# Antibody substitutions against a Microbacteriaceae helix-turn-helix transcriptional regulator

Target, a helix-turn-helix transcriptional regulator from Microbacteriaceae: MSAPIKPMLMLEPPRRQKTFMGLLTPVQAARSIGVSVPELDAMRVAGNGPAAFALTSRVVRYSPAEVAAWKASQVAS

Starting antibody Fv, numbered sequentially along each chain: VH: QVQLQESGPELVKPGASVKISCKASGYTFTDSLMSWVKQSNGKSLEWIGIIMPFFGKANYNQKFKGKATLTVDQASSTAYMQLNSLTSEDSAVYYCVRGLYGYRAFDYWGQGTTLTVSS VL: DIVLTQSPSSIYASLGERVTLTCKASQDIKNYLNWFQQKPGKSPKTLIYRASRLKDGVPSRFSGGGSGQDYSLTISSLEFEDIGIYYCLQTSSRPYTFGGGTRLEIK

All structures and effects on binding reported here were computed rather than measured.

## Heavy CDR2 and neighbouring loops

Heavy D31S, M52S and F55I together were a likely setback relative to the starting design, the first template. The original side chains had formed a salt bridge with target K71, packed on target V75 and covered target A68 and A72, respectively. The mutant could not be placed reliably, leaving the responsible substitution unknown.

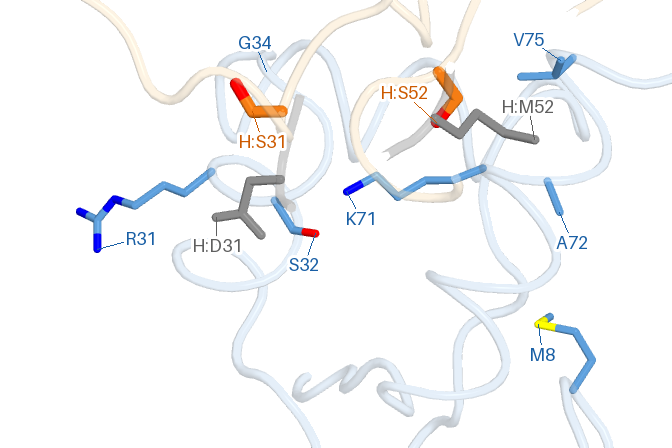
Heavy D31S and M52S near target K71, A72 and V75, with old side chains gray, new ones orange and target residues blue. The close-ups each come from a single predicted structure, whose polar contacts are dashed; the text goes by what most predictions agree on, which may be fewer bonds.

Our model estimated that heavy F55N with light R53K boosted binding, and this mutant became the template. Heavy N55 gave up the packing on target A68 and A72, while light K53 lacked even the arginine's faint contact with target E39. These contacts did not explain the gain, but they suggested that the phenylalanine was dispensable.

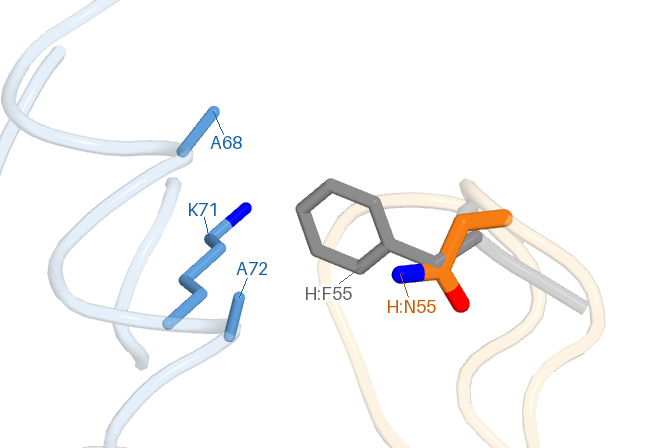
Heavy F55N with target A68, K71 and A72.

With heavy M52E, heavy Y103F and light R50K included, the next mutant was expected to outbind the template, and all three were kept. Heavy E52 still packed on target V75, and light position 50 had no stable contact before or after. Heavy F103 retained target V35 and E39, lost G34 and a hydrogen bond to the S36 backbone, and reached M43, a suitable partner for a nonpolar ring.

The pose also shifted. Light K53 gained a salt bridge with target E39, heavy R104 gained a hydrogen bond to target Q74, and heavy Y101 exchanged target W70 for V75. Light R94 lost its packing on target V75 and a hydrogen bond to the S77 backbone. The gain may have reflected this whole rearrangement.

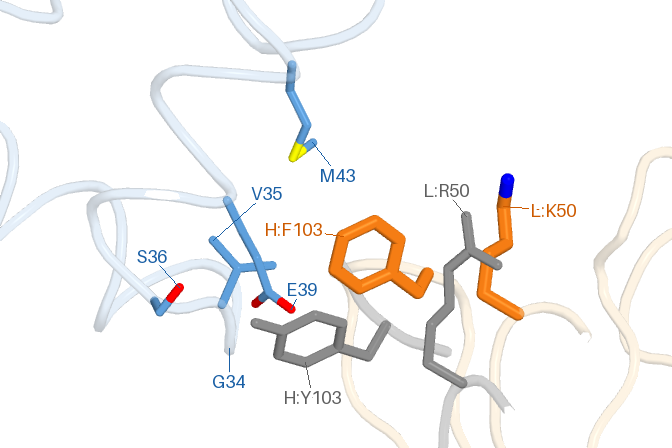
Heavy Y103F and light R50K with target G34, V35, S36, E39 and M43.

## Heavy CDR3 and its surroundings

Heavy D31Y with F103K was likely a major setback. Heavy D31 by then only grazed target R31 and S32, whereas heavy F103 lay against target V35, E39 and M43. No dependable pose emerged. Lysine might have paired with E39, but it probably replaced the ring poorly on a partly nonpolar patch; the added tyrosine could also have contributed.

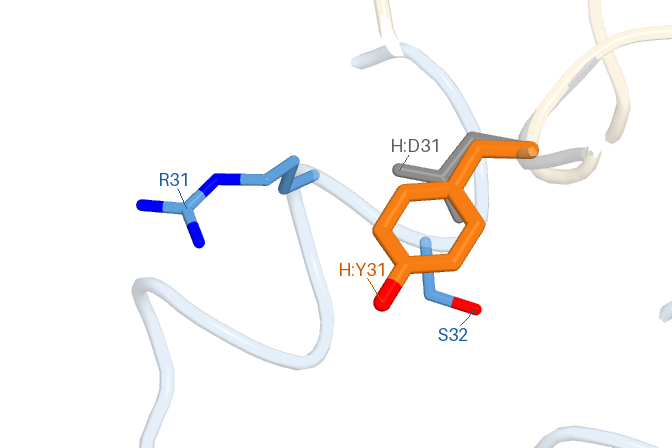
Heavy D31Y, laid onto the template's pose, beside target R31 and S32.

Our model estimated that heavy L100W alone sharply diminished binding. Both side chains packed on target G34, and heavy L33 even gained contact with target V75, so the contacts did not account for the loss. One possibility was that the bulky indole fitted poorly against this target loop.

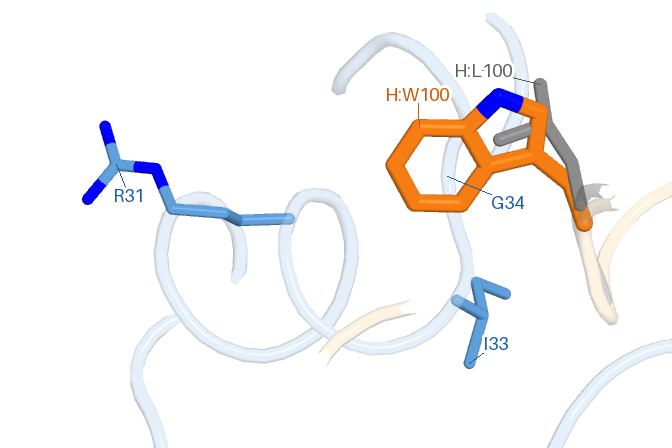
Heavy L100W with target R31, I33 and G34.

A mutant carrying heavy F103Y and light S93N was predicted to underperform the template. The restored tyrosine kept target V35 and E39 and traded M43 for G34, without recovering its hydrogen bond. Light position 93 only brushed target S77 in either form. This hinted that the hydroxyl was unhelpful here, although its effect was not isolated.

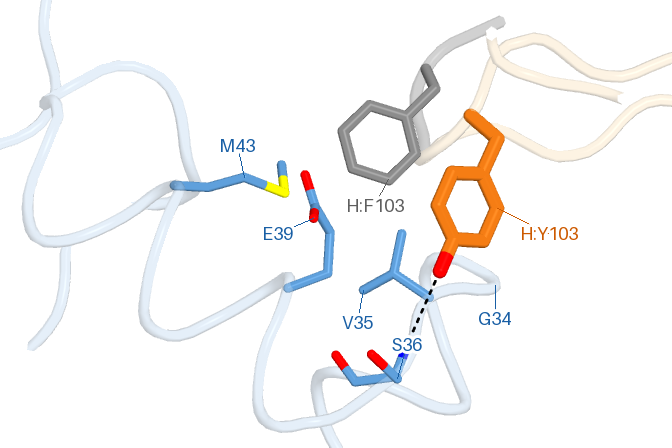
Heavy F103Y with target G34, V35, S36, E39 and M43.

Heavy Y101L with light L33V was likely a severe setback. Heavy Y101 had packed on target I33, K71 and V75, linking two helical segments, while light L33 had no lasting target contact. The mutant's position on the target was uncertain.

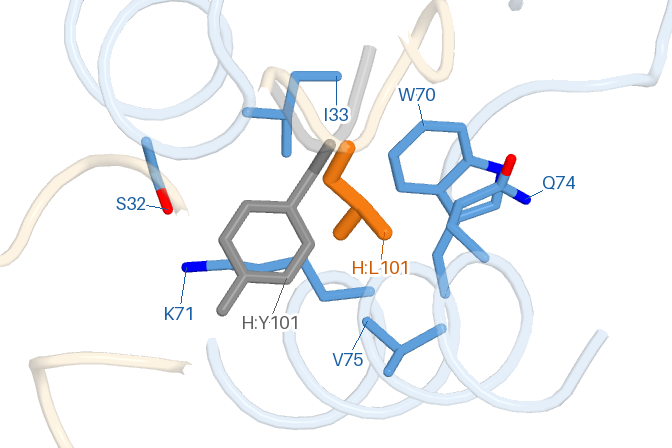
Heavy Y101L, laid onto the template's pose, among target I33, W70, K71, Q74 and V75.

Our model estimated that heavy Y101L on its own also greatly diminished binding, again without a reliable pose. The light substitution was therefore unnecessary for the preceding loss. Leucine, though hydrophobic, probably lacked the reach and flat face needed to span target I33, V75 and the aliphatic part of K71.

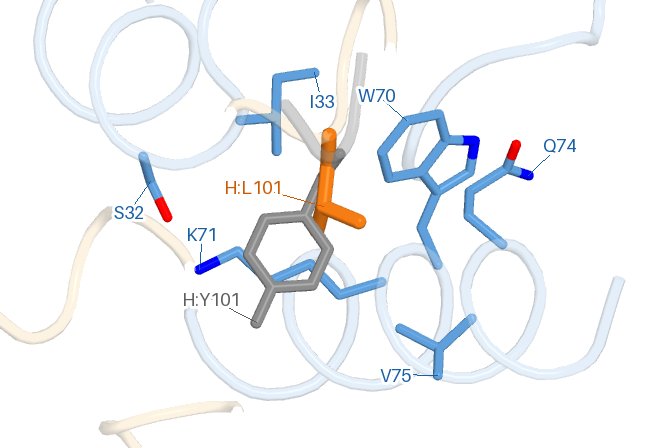
Heavy Y101L with target S32, I33, W70, K71, Q74 and V75.

With heavy D31N and F103G, the binder was expected to fall far short of the template. Heavy N31 hydrogen-bonded to the target R31 backbone and packed on target S32, and heavy Y101 regained target W70. Glycine, however, lost the contacts with target V35, E39 and M43. Removing the ring, and perhaps loosening the loop, apparently outweighed those additions.

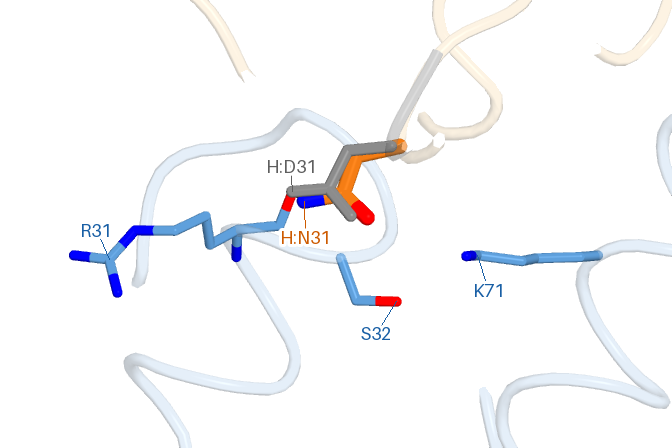
Heavy D31N with target R31, S32 and K71.

Heavy D31N, heavy L100H and light Y49H together were likely a large setback, and the complex could not be modelled confidently. In the template, heavy D31 and the light framework residue Y49 were marginal contacts, while heavy L100 packed on target G34. As with tryptophan, a ring may have suited position 100 less well than leucine, but the three effects were inseparable.

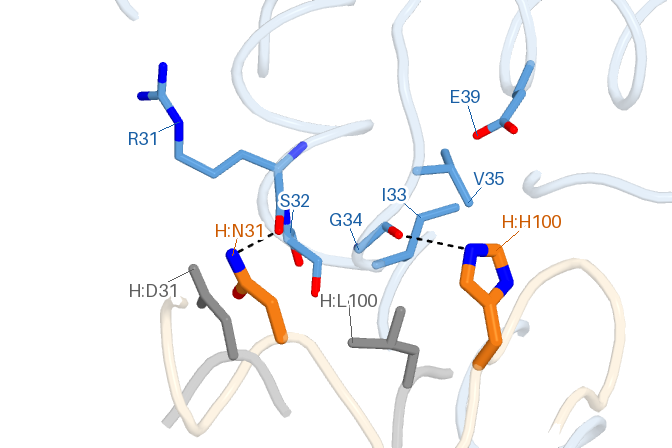
Heavy D31N and L100H with target R31, S32, I33, G34, V35 and E39.

## Contacts around the target's C-terminal helix

Our model estimated that heavy L33Y with light Y32V diminished binding. Heavy Y33 packed on target V75, which leucine had scarcely reached, and heavy I50 joined it. Meanwhile, light V32 lost the tyrosine's slight contact with target Q74, and heavy F103 lost target M43. Extra packing on V75 was thus insufficient, and either substitution could have carried the cost.

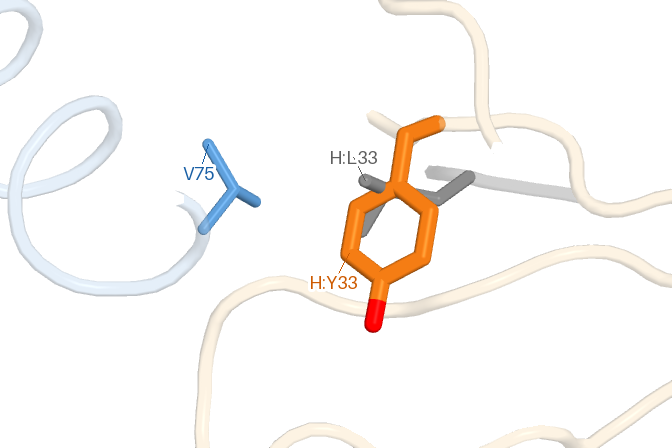
Heavy L33Y beside target V75.

A binder including heavy F103E and R104M was predicted to underperform the template by a wide margin, and it had no well-defined pose. The substitutions removed the ring on target V35, E39 and M43 and the group that hydrogen-bonded to target Q74. Placing glutamate near target E39 may also have introduced charge repulsion.

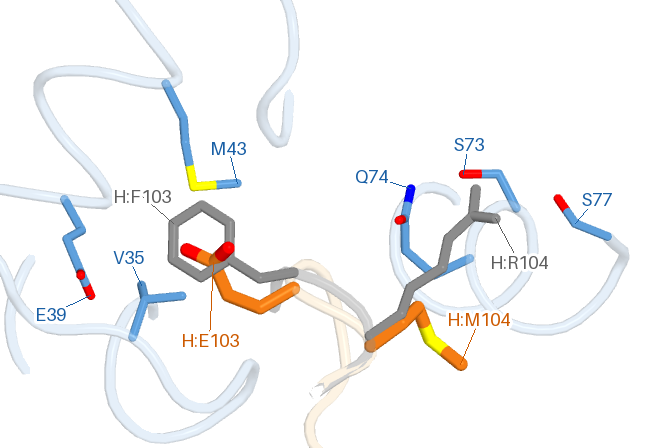
Heavy F103E and R104M, laid onto the template's pose, with target V35, E39, M43 and Q74.

Heavy D31V, heavy R104Q and light K53Y together were likely a major setback. Heavy D31 had made little contact, but heavy R104 had bonded to target Q74 and light K53 had paired with target E39. The mutant could not be positioned with confidence. Losing both positive side chains was a plausible cause, since glutamine is shorter than arginine and tyrosine cannot supply the salt bridge.

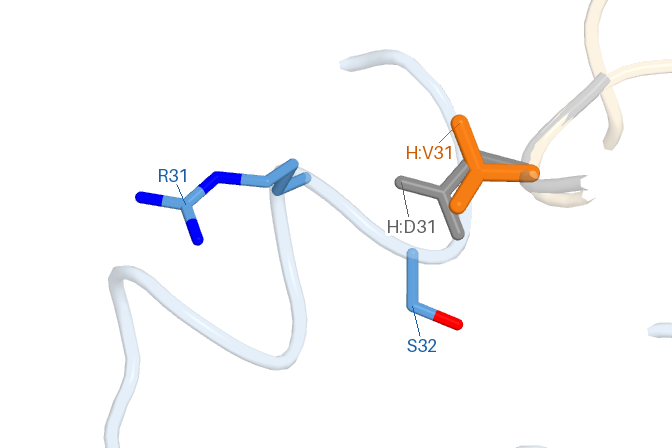
Heavy D31V, laid onto the template's pose, beside target R31 and S32.

Our model estimated that heavy L33I alone boosted binding, and this mutant became the template. Isoleucine turned a glancing contact into packing on target V75, and heavy I50 also engaged that valine. Tyrosine had made the same contacts in a less favorable double mutant, so the compact, β-branched shape may have fitted with less disturbance.

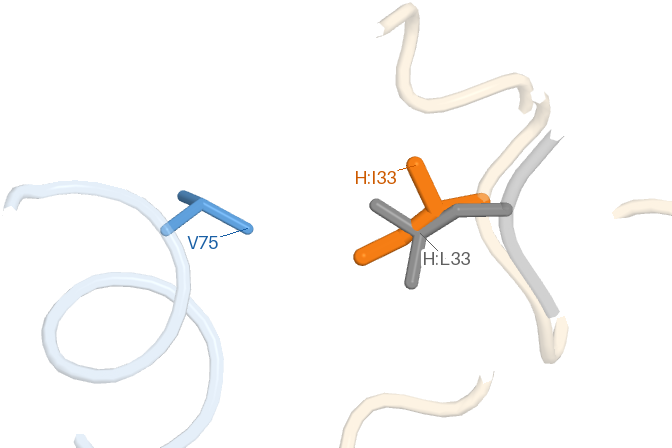
Heavy L33I beside target V75.

With heavy D31N, light Y49I and light R94L included, the binder was expected to track the template closely, and the substitutions were not kept. Heavy N31 packed on target S32, as the aspartate now did, and light I49 lost a faint contact with target E39. Light L94 still packed on target S77 but lacked the arginine's hydrogen bonds to the backbone of target V75, A76 and S77. Those bonds apparently added little, unless the other substitutions compensated. The result also suggested that heavy D31N had not driven the earlier losses.

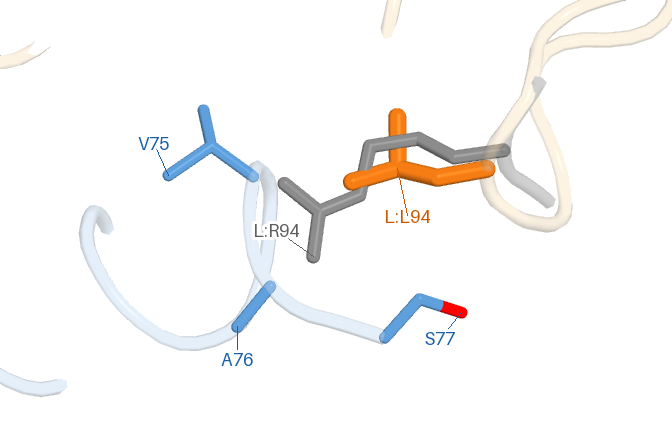
Light R94L with target V75, A76 and S77.

## The modelled interface

The best design carried heavy L33I, M52E, F55N and Y103F with light R50K and R53K. It was predicted to bind far better than the starting design, with moderate confidence in its interface.

Final sequence: VH: QVQLQESGPELVKPGASVKISCKASGYTFTDSIMSWVKQSNGKSLEWIGIIEPFNGKANYNQKFKGKATLTVDQASSTAYMQLNSLTSEDSAVYYCVRGLYGFRAFDYWGQGTTLTVSS VL: DIVLTQSPSSIYASLGERVTLTCKASQDIKNYLNWFQQKPGKSPKTLIYKASKLKDGVPSRFSGGGSGQDYSLTISSLEFEDIGIYYCLQTSSRPYTFGGGTRLEIK

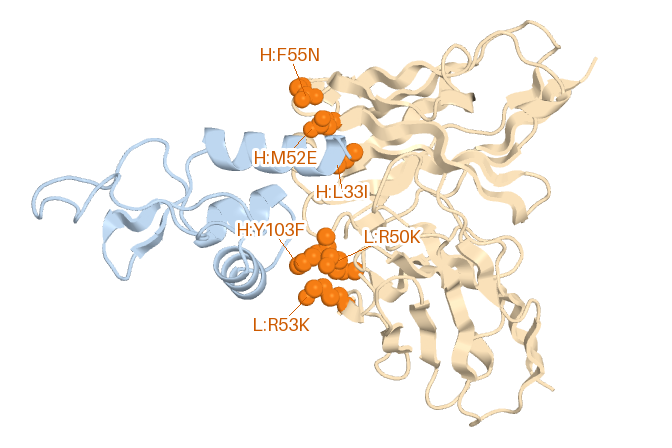
The final complex, with the target pale blue, the binder pale orange and side chains that differ from the start shown as orange spheres.

The predictions favored an interface centred on heavy CDR3. The clearest preferences, each from a single substitution, were tyrosine over leucine at heavy 101, spanning target I33, K71 and V75; leucine over tryptophan at heavy 100, against target G34; and isoleucine over leucine at heavy 33, joining heavy I50 and E52 around target V75. Heavy G102 paired its backbone with that of target I33 but was never varied.

Combined substitutions pointed less directly to phenylalanine at heavy 103, over target V35 and E39, with arginine at heavy 104 for target Q74 and lysine at light 53 for target E39. Heavy 31 and light 94 appeared to tolerate some change, and heavy 55 needed no aromatic ring. The predictions argued against rings at heavy 100, leucine at heavy 101, charge or glycine at heavy 103, and removing both positive partners of target Q74 and E39.